# Editing a nanobody against a bacterial catechol 2,3-dioxygenase-like lactoylglutathione lyase family enzyme

Target sequence: MDWKLEVLVIPVSDVDRAKEFYAGKLGFSLDTDFAPNEHFRVVQVTPPGSACSIVFGKGLPTGSQMKGCQFVVADIAAAADQLTGAGIEHSGMVHFADGAQTPGRDPQDADYGTFVFFDDPDGNTWSVQQGKR

Starting nanobody (both chains are numbered sequentially): EVQLVESGGGLVQPGGSLRLSCAASGRTSNILAMGWFRQAPGQEREFVALINNYDGSTDYSDSAKGRFTISRDNAKNTVYLQMNSLKPEDTGVYFCAAVVLGRPLRIYWGQGTQVTVSS

Folding the sequences together gives this model.
């Protein structure tokens, strides 16, 4: 039986700011923005090529800031350029050597060896990993 | 995959009361909020009341405040709207709505129940 992770609900303090970050700057598809009043709101965005969506808003069942979630991309240098062009602060490309985070692309250019880290405006953290080309 | 069935509508005189019910069935564990909207003839559907399934908080439109009360029976997955001091302006079709977390996140609507306030 297949299990599919389909939705991540993340905490945000300013829904419009989060919407601009994910749908505006990152260019994720805006699927839903439903606000019957000032106290309840749901916004769903979907990363290009992903079957999993991100949901944020007001009155949602969320806990602490999200940590440890990862995107996989086919071209991490292009992803880093996209983040820079959108004005999003990020780590630049890094890899891990001797258990330490080290600046630069993986020296052997291995699949899954190069990363970029960035935060959203609410301190939710994302990594981006170079997948197969 | 959530079905909503409203009941409790009818004809009532001004100043009277009605209690609407909305029973949710299907995959109800992912409902984030439930609420009531109404639509008068020739008008757009408007917000009336909402109850948050996560923390139980409630909210009302200006026209409903002080007269209407939304409540929930978790065991029956049923939401109620107690409508008191009804006015002719409250006439319309009352729709139950459920905001359901899933792929994709969806707002489900019931078929509606008619409320008529007239002498």
């Amino acid at each position: 039986m297949d299990w599919k992770l389909e939705v991540l609900v993340i905490p945000v303090s300013d829904v419009d700011r989060a919407k601009e970050f994910y749908a505006g700057k990152l260019g994720f598809s805006l699927d839903t923005d439903f606000a019957p009043n000032e106290h309840f709101r749901v916004v769903q965005v979907t990363p290009p090529g992903s079957a999993c969506s991100i949901v944020f808003g007001k009155g949602l069942p969320t806990g602490s800031q999200m940590k440890g979630c990862q995107f996989v991309v086919a071209d991490i240098a292009a992803a880093a350029d996209q983040l820079t062009g959108a004005g999003i602060e990020h780590s630049g490309m890094v890899h891990f050597a001797d258990g330490a985070q080290t600046p630069g692309r993986d020296p052997q250019d291995a699949d899954y060896g190069t990363f970029v880290f960035f935060d959203d405006p609410d301190g939710n953290t994302w990594s981006v990993q170079q997948g197969k080309r | 995959e959530v079905q909503l069935v409203e009941s409790g509508g009818g004809l009532v005189q001004p100043g009277g009361s009605l209690r609407l019910s909305c029973a949710a069935s299907g995959r109800t564990s992912n409902i984030l909020a439930m609420g009531w909207f109404r639509q008068a003839p020739g008008q757009e559907r408007e917000f009336v009341a909402l109850i948050n399934n996560y923390d139980g908080s409630t909210d009302y439109s200006d026209s409903a405040k002080g007269r209407f009360t939304i409540s929930r029976d978790n065991a029956k997955n049923t939401v109620y709207l107690q409508m008191n001091s009804l006015k002719p302006e409250d006439t319309g079709v009352y729709f139950c709505a459920a905001v359901v977390l899933g792929r994709p996140l969806r707002i489900y609507w019931g078929q509606g129940t008619q409320v008529t306030v007239s002498s």

All structures and binding effects here are computed estimates that only experiments could confirm.

## The end of CDR3

When Arg106 to Gly was introduced into the starting nanobody, predicted binding improved. Neither residue made a lasting contact with the target, so contacts do not explain the gain, though glycine may have let CDR3 adopt a more suitable backbone shape. This variant became the parent.

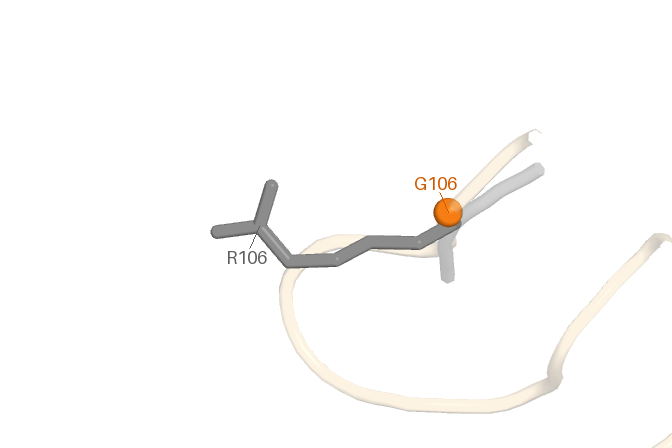
Arg106 to Gly, with the old side chain gray and the new residue orange; target residues, blue in other close-ups, are too distant to be drawn. Throughout, dashed lines are the polar contacts of just the one model drawn; the text follows the consensus of the predictions, so the two can differ.

Benchmarked against the parent, the Ile107 to Val variant ranked about equally for predicted binding. Both branched, nonpolar side chains rested against the target's Phe34, which the nanobody's framework Phe37 now also touched. The edit was not kept.

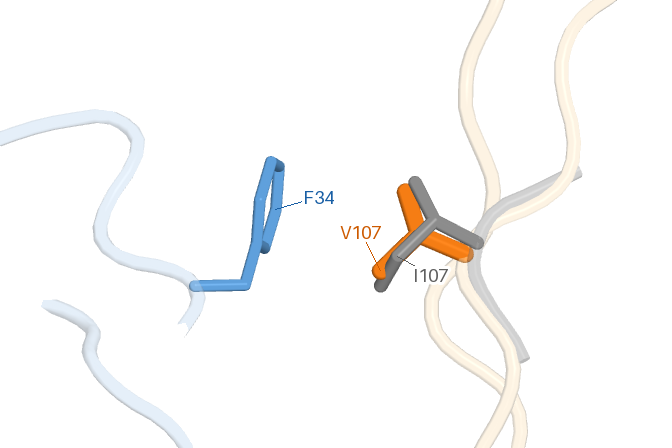
Ile107 to Val beside the target's Phe34.

From what the model said, Ile107 to Pro likely enhanced binding. Proline kept the contact with the target's Phe34, and Phe37 joined in, as it had with valine. The nanobody's Arg27 gained a salt bridge to the target's Glu6 and its Val99 reached Val42, while its Leu101 left Val55 and its Arg103 left Cys52 and Ser53. Proline's ring restricts the backbone, so it may have helped by setting the loop's shape. This became the parent.

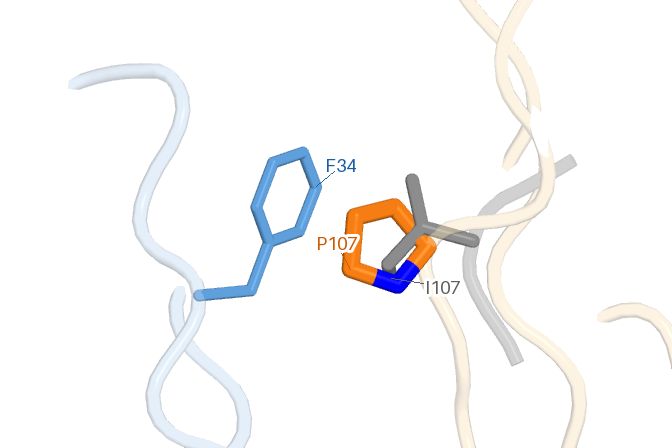
Ile107 to Pro beside the target's Phe34.

## CDR2 and the target's loops

Once Leu50 to Ser, Tyr54 to Phe and Asp59 to Asn were made together in CDR2, the nanobody was predicted to grip more loosely than the parent. Ser50 traded leucine's nonpolar contact with the target's Phe40 for a hydrogen bond to Asn37. Asn59 still touched the target's Asn37 and His39 but lacked aspartate's hydrogen bonds to them. Phe54 kept the target's Pro61 but lost Leu60, and the Arg27 salt bridge disappeared. Any of these losses could have contributed, and the parent stayed.

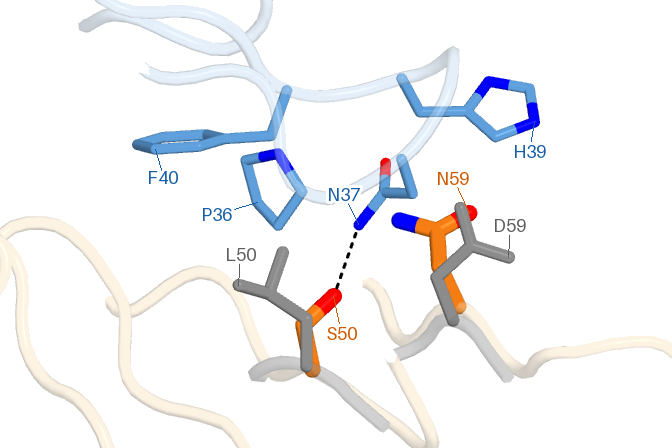
Asp59 to Asn and Leu50 to Ser, with the target's Pro36, Asn37, His39 and Phe40.

When Tyr54 to Phe was introduced alone, predicted binding held steady, and the edit was set aside. The ring again kept the target's Pro61 and lost Leu60. This suggested that the hydroxyl mattered little, and that the previous decline involved position 50, position 59 or both.

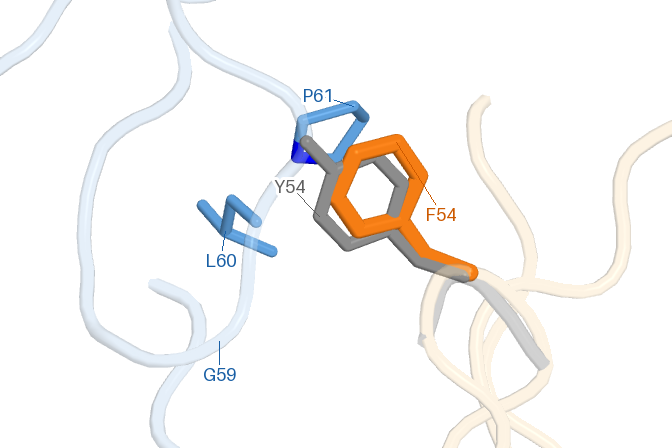
Tyr54 to Phe near the target's Gly59, Leu60 and Pro61.

## Around the CDR3 tip, and across the loops

Compared with the parent, the Pro104 to Ala variant ranked about equally for computed binding. Proline had only grazed the target's Gln44, and alanine made no persistent contact. The neighboring Arg103 gained a backbone hydrogen bond to Gln44 but left the target's Ala51, and Arg27 lost its salt bridge. These shifts may have offset one another, and the parent was retained.

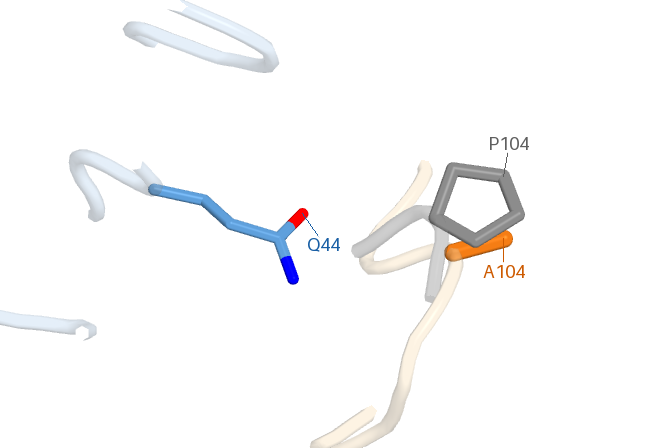
Pro104 to Ala near the target's Gln44.

By the model's estimate, Leu50 to Trp, Asn52 to Asp and Gly106 to Ser together likely diminished binding sharply. In the parent, Leu50 lay against the target's Phe40, Asn52 hydrogen-bonded to the backbone of its Gly59, and Gly106 brushed its Thr32. The variant could not be placed reliably on the target, so its contacts are unknown. Tryptophan may have been too bulky, or aspartate may have lacked a needed hydrogen-bond donor, but no single edit could be blamed. All three were dropped.

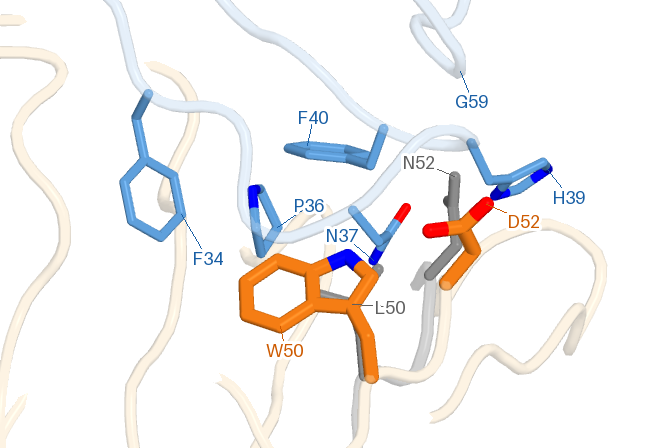
Leu50 to Trp and Asn52 to Asp, with the target's Phe34, Pro36, Asn37, His39, Phe40 and Gly59.

With Ala33 to Val, Thr58 to Ile and Pro104 to Asn in place, the nanobody was expected to grip more tightly than the parent. Val33, in CDR1, kept alanine's contact with the target's Phe40 while offering more nonpolar surface, and the adjacent Leu32 now touched that ring too. Neither residue at position 58 engaged the target, and Asn104 gave up proline's faint contact with Gln44.

Elsewhere, the nanobody's Asp59 added close contact with the target's His39, and its Leu101 moved from Val7 to Pro61. Val99 lost the target's Val42, and Arg27 lost its salt bridge. Fuller burial of Phe40 is a plausible explanation, but no edit was isolated. All three entered the new parent.

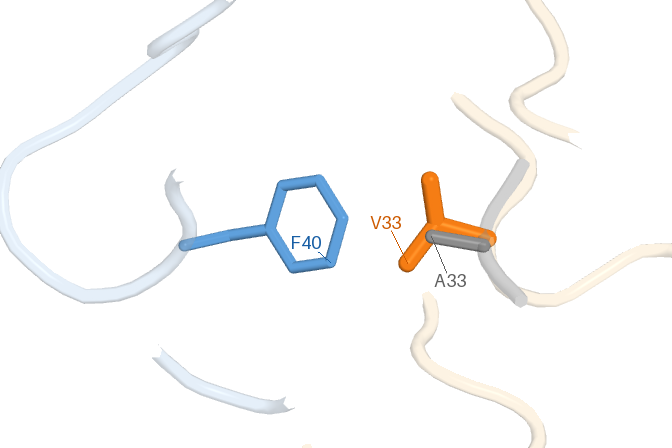
Ala33 to Val against the target's Phe40.

## The CDR2 turn

When Tyr54 to Phe was introduced into this parent, predicted binding again held steady. This time both rings touched the target's Leu60 and Pro61, further suggesting that the hydroxyl was dispensable. Tyrosine stayed.

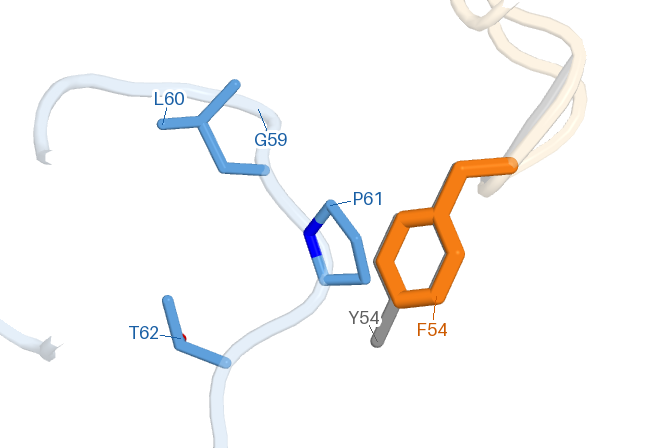
Tyr54 to Phe with the target's Gly59, Leu60, Pro61 and Thr62.

Set against the parent, the Gly56 to Asp variant ranked about the same for predicted binding. Neither residue engaged the target, so the added charge apparently had nothing to pair with or repel. It was not carried forward.

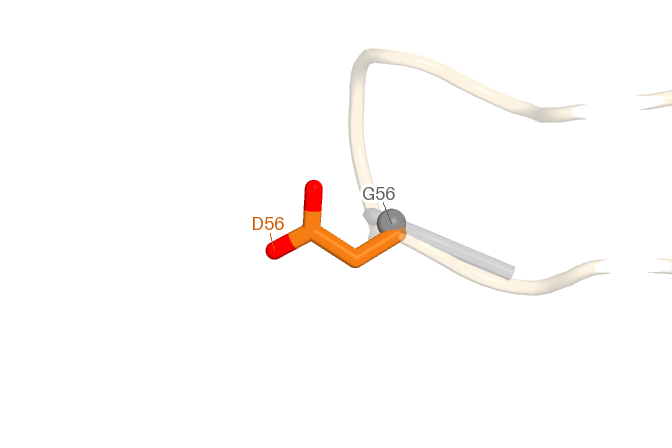
Gly56 to Asp, with no target residue near enough to draw.

## The target's strands and the edge of CDR1

According to the model, Leu105 to His likely diminished binding. This CDR3 leucine had lain across the target's Val42, Gln44 and Val55. Histidine left both valines, touched Asp31, Thr32 and Gln44, and hydrogen-bonded to the last two, while the nanobody's Gly102 lost its backbone bond to Gln44. The new polar contacts apparently did not repay the loss of nonpolar packing, and leucine stayed.

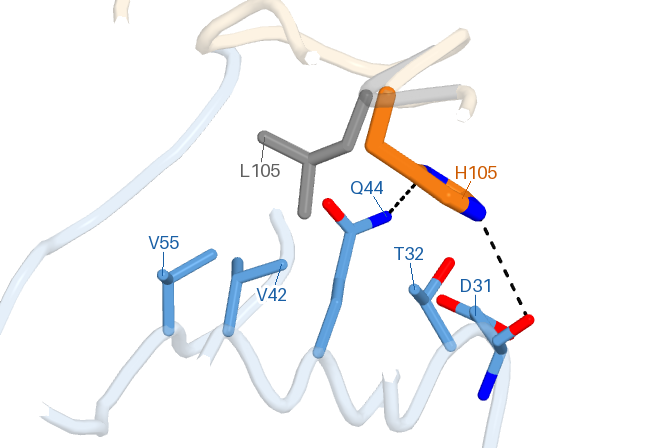
Leu105 to His among the target's Asp31, Thr32, Val42, Gln44 and Val55.

Once Asn30 to Gly was made, the nanobody was predicted to hold on about as tightly as the parent. This CDR1 position had no stable contact before or after, which fit the neutral result. The parent was unchanged.

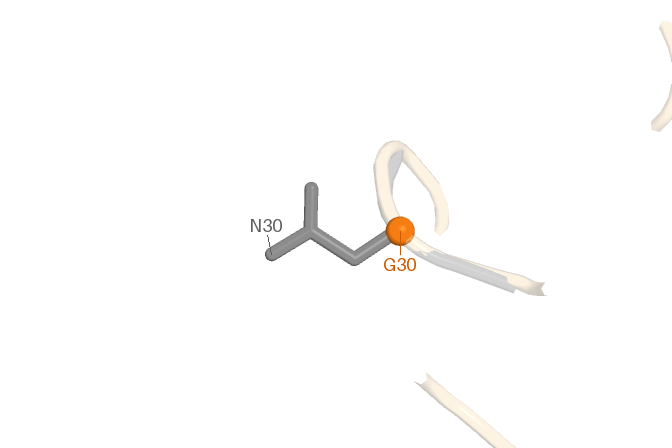
Asn30 to Gly, with no target residue in drawing range.

When Asp59 to Gly, Leu105 to Lys and Gly106 to Ala were introduced together, predicted binding declined. Gly59 in the nanobody lost aspartate's hydrogen bonds to the target's Asn37 and His39, and only skimmed Asn37. Lys105 abandoned the target's Val42, Gln44 and Val55 for glancing contact with Asp31 and Thr32. Ala106 formed a backbone hydrogen bond to Thr32, which glycine had merely brushed, but Arg103 lost its backbone bond to Gln44. The result fit a preference for nonpolar side chains at 105, though the edits could not be separated. None was kept.

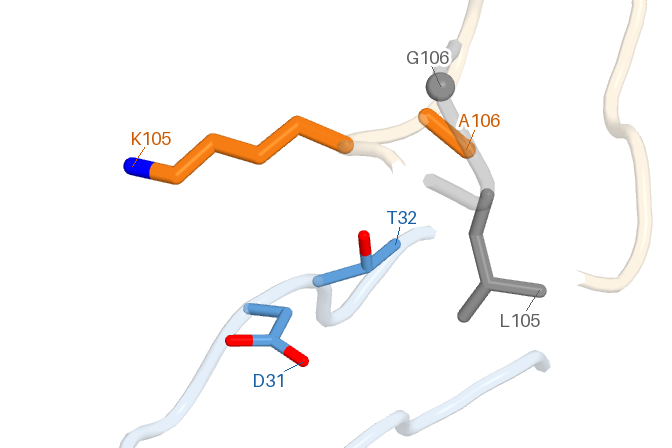
Leu105 to Lys and Gly106 to Ala near the target's Asp31 and Thr32, with the old binder laid onto the new pose.

## CDR3 against the target's Phe34

Benchmarked against the parent, the Pro107 to Ala variant ranked lower for predicted binding. Alanine still touched the target's Phe34, but the nanobody's Phe37 no longer did. Leu101 also left the target's Pro61, and Arg103 lost its backbone bond to Gln44. Arg103 gained a salt bridge to the target's Glu6, and Leu105 a backbone bond to Thr32. The spread of changes suggested that the loop had shifted, and proline stayed.

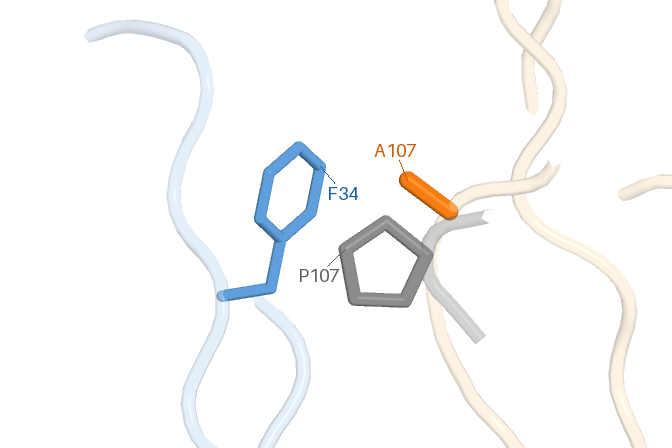
Pro107 to Ala beside the target's Phe34.

From the model's estimate, Pro107 to Leu likely diminished binding by a large margin. Leucine also reached the target's Phe34, but Leu101 swapped the target's Pro61 for Val7 and Val55, Arg103 touched Glu6, and Gly102 lost its backbone bond to Gln44. Every residue tried at 107 contacted Phe34, so the differences more probably came from how each shaped CDR3. This edit was discarded.

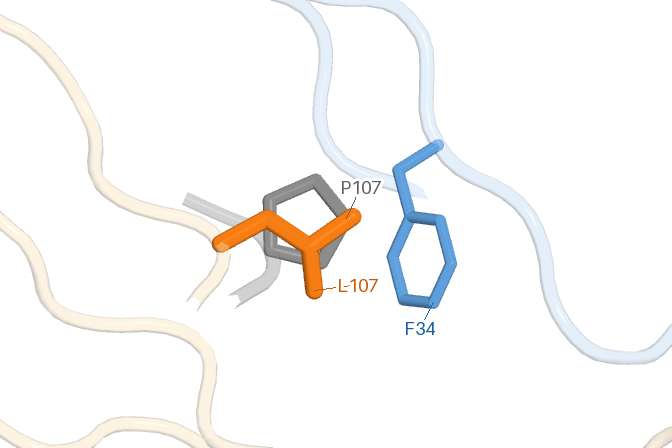
Pro107 to Leu beside the target's Phe34.

## What this target wants

The best design carried Ala33 to Val, Thr58 to Ile, Pro104 to Asn, Arg106 to Gly and Ile107 to Pro. It was predicted to bind far better than the starting nanobody, with a confidently modelled interface.

Final sequence: EVQLVESGGGLVQPGGSLRLSCAASGRTSNILVMGWFRQAPGQEREFVALINNYDGSIDYSDSAKGRFTISRDNAKNTVYLQMNSLKPEDTGVYFCAAVVLGRNLGPYWGQGTQVTVSS

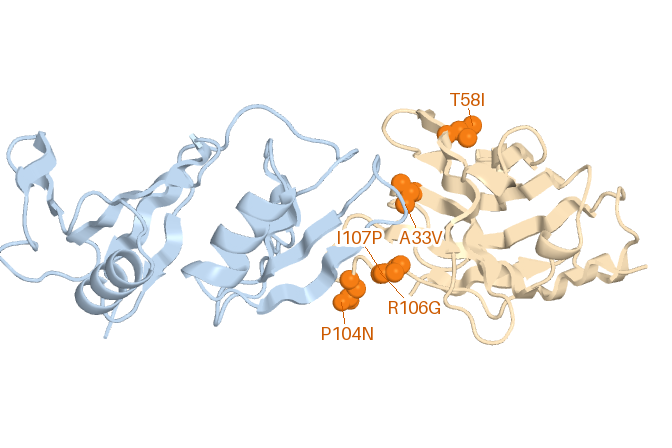
The final complex, with the target pale blue, the nanobody pale orange and side chains that differ from the start as orange spheres.

The predictions favor nonpolar cover for the target's exposed rings. The nanobody's Leu32, Val33, Leu50 and Val99 surrounded Phe40, its Phe37, Val99 and Pro107 met Phe34, and its Phe37, Phe47 and Leu50 covered Pro36. Either tyrosine or phenylalanine at 54 suited the target's Leu60 and Pro61.

In CDR3, they favor glycine over arginine at 106, proline at 107, and leucine at 105 against the target's Val42 and Val55. Leu101, never edited, added nonpolar contact with the target's Val9 and Pro61.

Polar contacts completed the modelled interface. The nanobody's Asp59 hydrogen-bonded to the target's Asn37 and His39, and its Asn52 to the Gly59 backbone. The backbones of Gly102 and Arg103 bonded to the target's Gln44, and Arg103 also formed a salt bridge with Asp31 and hydrogen bonds to Thr46 and the Ala51 backbone.

The predictions argue against polar or charged residues at 105, and against alanine or especially leucine at 107. Replacing Leu50, Asn52 or Asp59 looked risky, although these were changed only in combinations. The edits at 30 and 56, away from the target, made little predicted difference.